# Mutating a minibinder against a DUF721 domain-containing protein

The target is a DUF721 domain-containing protein from Gammaproteobacteria.

Target sequence: MQDKTTTNLTNFKPAGGLGSLFEKAKMHNHLNSLFQKALPSKLNGLTLCLVEEQKVTLLATNASVAFRAEKQRKTLLSIVQQVDGLSHTTSVLIKIEKIK

Starting binder: HHLSEEELEKLKENEEYIEEMLYHLSNRLFHLRIAMEDAEPSEGSFYLFFKRKEMKMIEEGIEELERKRAEIRRLRAQQ

Folding the sequences together gives this model.
């Protein structure tokens, strides 16, 4: 008898902790999309990795991107501050995606 | 067992919603793993604990969602 399983799957409602995690993940993706629109092409290869109260961590696809980004930290801070919801950011950290 | 058209449509909608959840949660998990990889010692132990707990909760949520997606696909394939 599969009526119980069918009922659970047709009444699926992500609530509680999982629903909250999903909404947080959607907000992060939205902020990253706004960041991508503000990012000039010469700084391509950076994504929004972690958003904290006053600090933003950016992910660089490789060391070359990270090297260029480190030279432009004040510009990156200004760009992050232009993103709606991130104007209070005071510092930017750059991390490099490690090769596996 | 045959499902009504209404039940099949709800399963389809839920499968699509689960795919959206998996997409966003997987991206979040990827970024959290990288951000926490070399966490600074000056960050409090409670901060690191709560971030690792969030990652664990996301991992478990993804596994649950993958199981639900598989069951939905199985039920829809039986029709």

All structures and binding effects described here are computed predictions, not measurements.

## Step 1: Y23A+E37L

Relative to the baseline (the best design so far, here the starting binder), Y23A+E37L weakens the predicted association. Binder Y23, in helix 1, only grazes target N29, and alanine keeps no steady contact. Further along, binder E37 forms a salt bridge with target K98, which uncharged leucine barely reaches. Losing that charge pair is a plausible cost, though binder I34 also slips off target C49. The baseline stays.

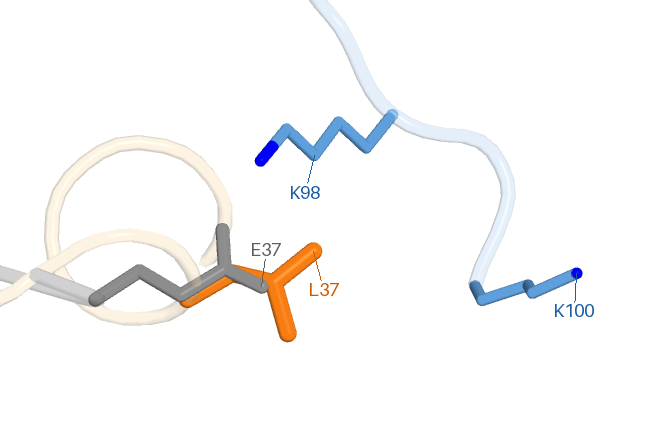
E37L near target K98 and K100, with the old side chain gray, the new one orange and target residues blue. Only one of the repeated predictions is pictured each time, with dashes for its possible hydrogen bonds; the text follows the consensus of the predictions, so the two can differ.

## Step 2: I34L+Y47F

The computed outcome of I34L+Y47F is negative for binding, and neither mutation is kept. Binder I34 rests on target strand residues C49 and L59, whereas leucine, branched differently, reaches only L59. In helix 2, Y47F removes the hydroxyl, trading a hydrogen bond to target E52 for packing on E52 and L50. Either mutation could be responsible.

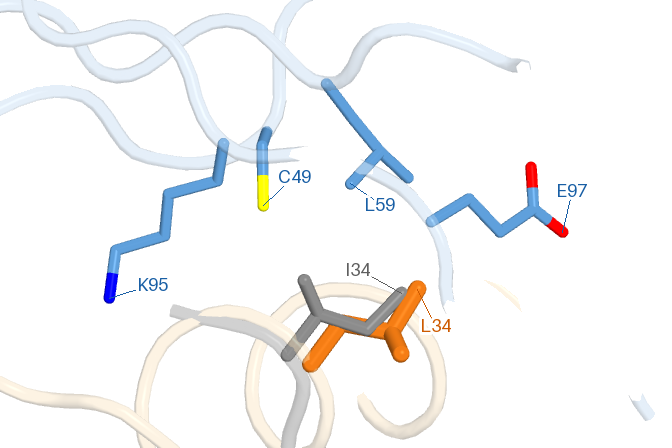
I34L with target C49, L59, K95 and E97.

## Step 3: K10Y+L75I

In summary, K10Y+L75I is a predicted setback, leaving the baseline in place. Lysine and tyrosine at binder position 10 both lean on target T10. Late in helix 2, leucine 75 brushes target T6 and L9, and isoleucine brushes only L9. Such small contact changes do not explain the result.

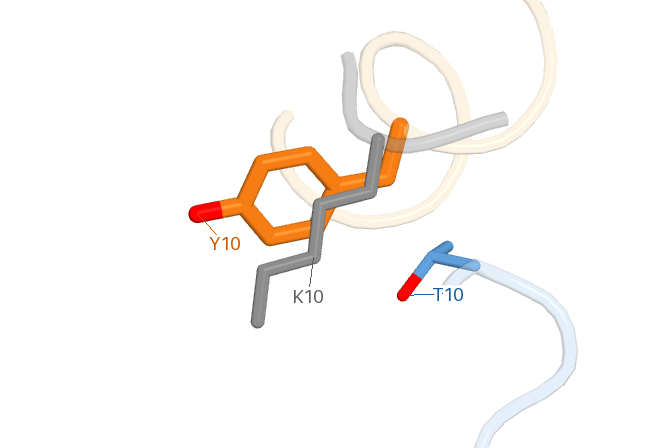
K10Y beside target T10.

## Step 4: K51H+K68I

Introduce K51H+K68I and predicted binding improves, so this design becomes the baseline. Binder K51, in helix 2, sits near target K24, placing positive charges close together. Histidine, usually neutral, removes that pairing and packs on target L50. Binder K68 lies against target L9 and F12; isoleucine keeps only F12 but offers it a wholly nonpolar side chain. Less repulsion and a better hydrophobic match are both reasonable explanations, and this step cannot separate them.

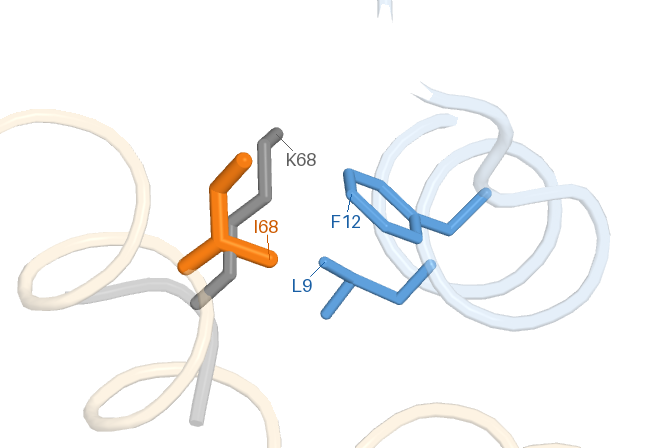
K68I with target L9 and F12.

## Step 5: E7G+N14W

Compared with the baseline, E7G+N14W greatly weakens the modelled association and is discarded. Binder E7 packs on target T10, while N14 hydrogen-bonds to the backbone of target L9 and T10 and touches F12. Neither replacement holds a steady contact, and binder L3, K10 and L11 lose packing too. Bulky tryptophan probably cannot fit where the small amide sits, and glycine may also loosen helix 1.

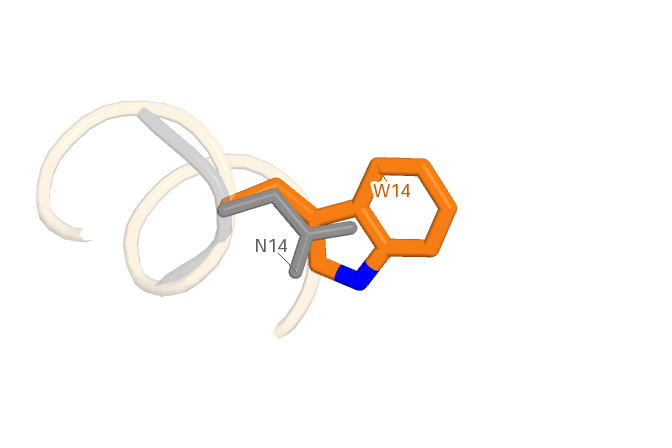
N14W, with the old binder overlaid on the new pose and no target residue close enough to draw.

## Step 6: H1Y+F30M

For H1Y+F30M, the computed effect on binding is unfavorable, so the baseline holds. The binder's first residue has no steady target contact as histidine or tyrosine. Binder F30, in helix 1, packs on target L59 in the baseline, and the more flexible methionine does not. That lost hydrophobic contact is the likelier cause, although binder Y17 also leaves target F12.

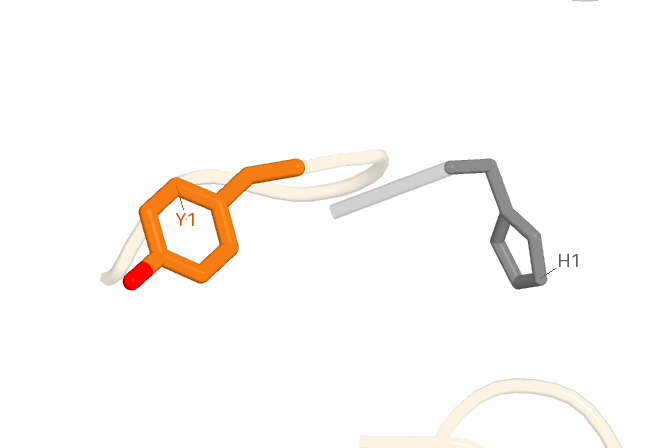
H1Y, with the old binder superposed on the new pose and no target residue near enough to show.

## Step 7: N14D+L25F

The verdict on N14D+L25F is a large predicted setback, and both mutations are dropped. Aspartate at binder position 14 still touches target F12 but loses the backbone hydrogen bonds. It resembles asparagine in size, yet lacks the amide NH2 that can donate to a carbonyl. At binder position 25, phenylalanine extends leucine's contact with target L21 to L18 and F22. Meanwhile, binder L3, E7 and L11 lose packing on target T6 or T10. A wider contact in one place does not guarantee a better interface.

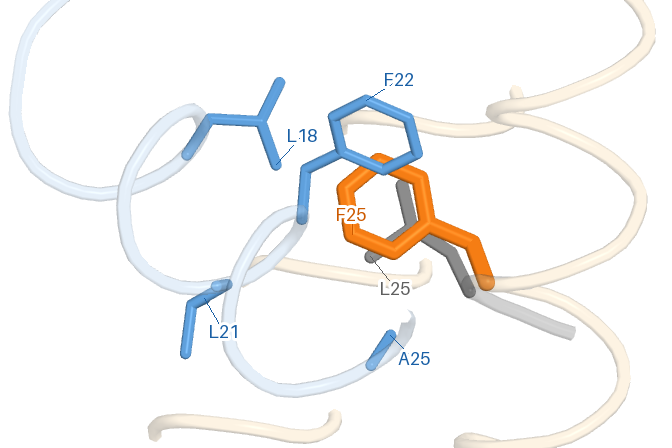
L25F among target L18, L21, F22 and A25.

## Step 8: M21F+H31F

With M21F+H31F comes a steep decline in predicted binding, and the baseline is unchanged. Binder M21 nestles among target F12, P14, L18 and F22; phenylalanine there loses F12. A rigid ring may fit this cluster less well than a flexible chain. At binder position 31, phenylalanine retains histidine's contact with target C49 and adds H28 and L59. This step alone cannot assign the loss.

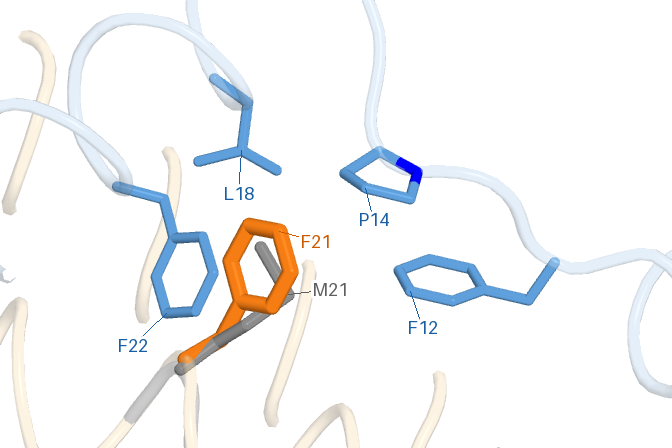
M21F among target F12, P14, L18 and F22.

## Step 9: H31F+Y47A

Against the baseline, H31F+Y47A strengthens the predicted association, and both mutations are carried forward. Binder F31 covers target L59 as well as C49, a sensible match between a nonpolar ring and a hydrophobic strand surface. Y47A gives up tyrosine's hydrogen bond to target E52, but binder H51 now makes one instead. Binder N27 also gains a hydrogen bond to target N29, while A35 loses its backbone bond to target K95.

Since H31F appears in steps 8 and 9, M21F becomes the main suspect for the earlier decline. The present gain still belongs to the pair.

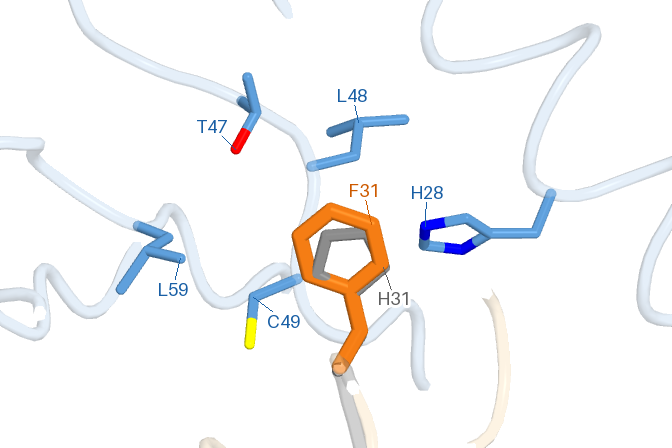
H31F with target H28, T47, L48, C49 and L59.

## Step 10: N14M+E37F

As computed, N14M+E37F is detrimental to binding and is set aside. Methionine at binder position 14 touches target F12 but forms no backbone hydrogen bonds. Phenylalanine at 37 forfeits the salt bridge and hardly contacts target K98. Binder Y17 and I18 also lose target F12, and M21 loses target L18. Both mutations replace a specific polar interaction with a nonpolar side chain, so both may contribute.

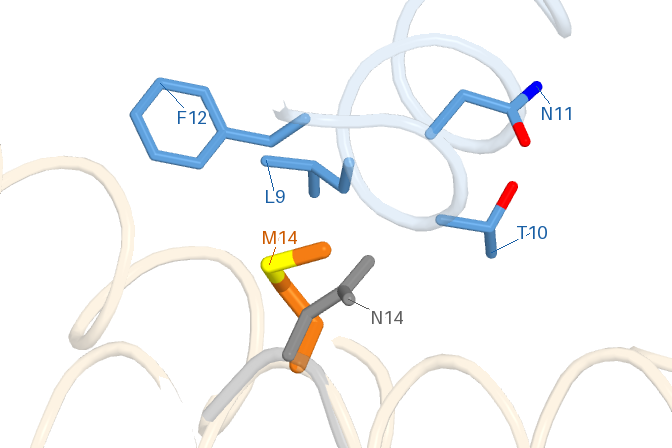
N14M with target L9, T10, N11 and F12.

## Step 11: L3E+L25I

Overall, L3E+L25I is a predicted loss, and the baseline remains. Binder L3, in the opening loop, packs on target T6, a contact that glutamate does not sustain. Isoleucine at binder position 25 shifts from target L21 to F22. Leucine's shape may suit this spot best, but both alternatives tried come with a second mutation.

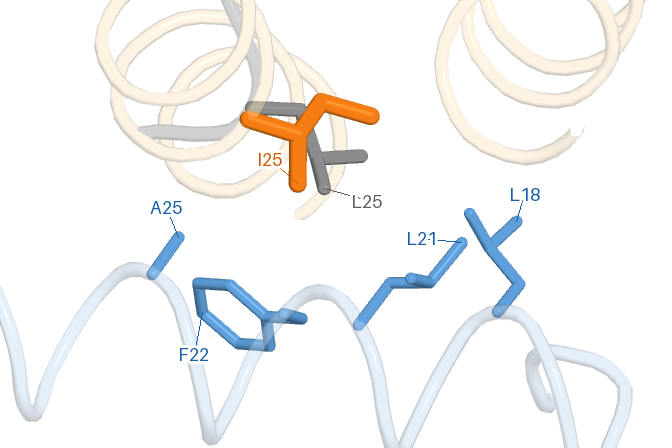
L25I among target L18, L21, F22 and A25.

## Step 12: R28Y+I34V

Make R28Y+I34V and there is essentially no shift in predicted binding, so the baseline is retained. Tyrosine at binder position 28 keeps arginine's packing on target A25 and adds H28. Valine at 34, branched near the backbone like isoleucine, preserves contact with target C49 and L59, unlike the leucine of step 2. The hydrogen bond from binder H51 to target E52 disappears without an evident net cost.

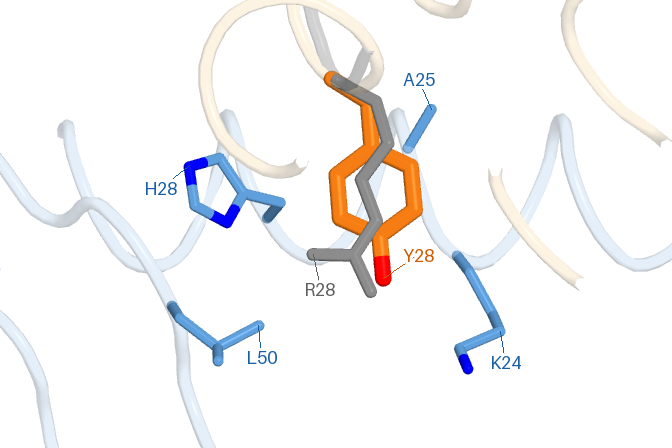
R28Y with target K24, A25, H28 and L50.

## Step 13: N14T+L65A

Relative to the baseline, N14T+L65A weakens the expected association and is not adopted. Threonine at binder position 14 keeps the hydrogen bond to target L9's backbone and the packing on F12, but loses the bond to T10. In helix 2, binder L65 packs on target F12 and L18, which alanine is too short to reach. Binder L75 also leaves target L9. Incomplete hydrogen bonding and a gap in the hydrophobic cluster are both credible costs.

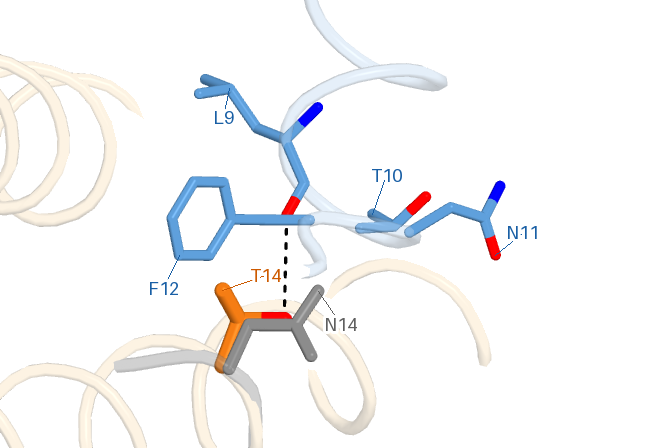
N14T with target L9, T10, N11 and F12.

## Step 14: R28Y+M57E

The computed result for R28Y+M57E is roughly flat for binding, and the baseline stands. Binder Y28 again touches target A25 and H28, and binder H51 again loses its bond to target E52. Binder M57, in helix 2, packs on target L21, which glutamate only skims. That contact may be dispensable, perhaps because binder L25, E54 and I58 also cover L21, unless tyrosine is masking a loss.

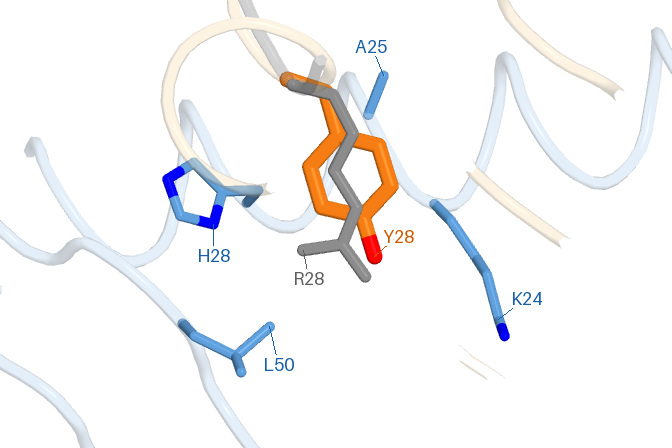
R28Y alongside target K24, A25, H28 and L50.

## Step 15: E66R+Q78S

In sum, E66R+Q78S is predicted to be about neutral and is not carried forward. Both positions lie in the binder's helix 2 and have no steady target contact before or after mutation. This probably explains why even a charge reversal matters so little.

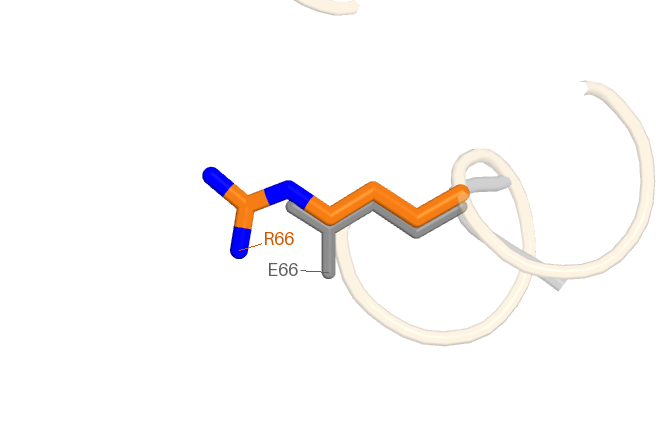
E66R, with no target residue close enough to draw.

## Step 16: R28S+A47V

Introduce R28S+A47V and modelled binding falls sharply, so the baseline is kept. Serine at binder position 28 still touches target A25 and adds a hydrogen bond to H28. Valine at 47 packs on target L50, whereas alanine merely grazes E52. Binder H51 loses both L50 and E52, while binder L48 gains packing and a backbone hydrogen bond with target V51.

Valine may displace H51 and rearrange this region, though serine's role cannot be excluded. The lost E52 bond alone is an unlikely explanation, since steps 12 and 14 tolerate it.

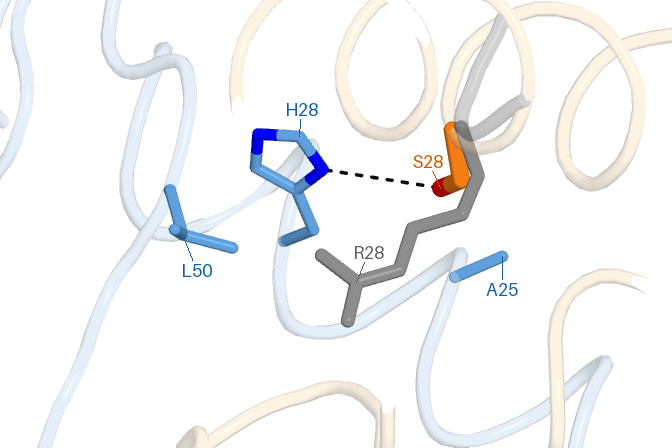
R28S with target A25, H28 and L50.

## The final design

The best design comes from step 9 and carries H31F+Y47A+K51H+K68I. It is predicted to bind better than the starting binder, with a confidently modelled interface.

Final binder: HHLSEEELEKLKENEEYIEEMLYHLSNRLFFLRIAMEDAEPSEGSFALFFHRKEMKMIEEGIEELERIRAEIRRLRAQQ

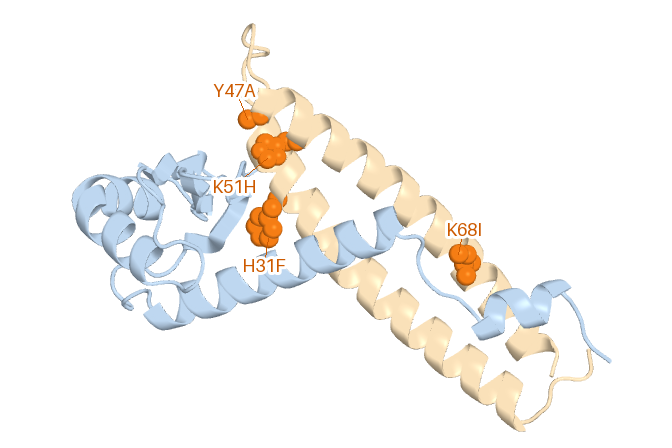
The final complex, with the target pale blue, the binder pale orange and side chains that differ from the start as orange spheres.

## What this target wants from a binder

The predictions favor well-fitted nonpolar side chains against target L9, F12, L18, L21 and F22. Binder L11, Y17, I18, M21, L25, I58, L65, I68 and I72 supply much of this packing. Avoid larger rings at 21 and 25 or truncation at 65, remembering that all this evidence comes from paired mutations.

On the target's strands, the models favor phenylalanine at binder position 31 and isoleucine or valine at 34, covering C49 and L59. They prefer alanine at 47 together with histidine at 51, which meets target L50 and E52 and avoids placing a lysine near target K24.

Among polar contacts, binder N14 has the strongest support: every design replacing it loses hydrogen bonding to the target backbone and is predicted to bind less well. The predictions also favor keeping E37, which joins binder D38 in pairing with target K98. Binder positions 57, 66 and 78 look more permissive, and 28 appears to accept tyrosine. Throughout, the models favor preserving shape, charge pairing and backbone hydrogen bonds over simply adding bulk.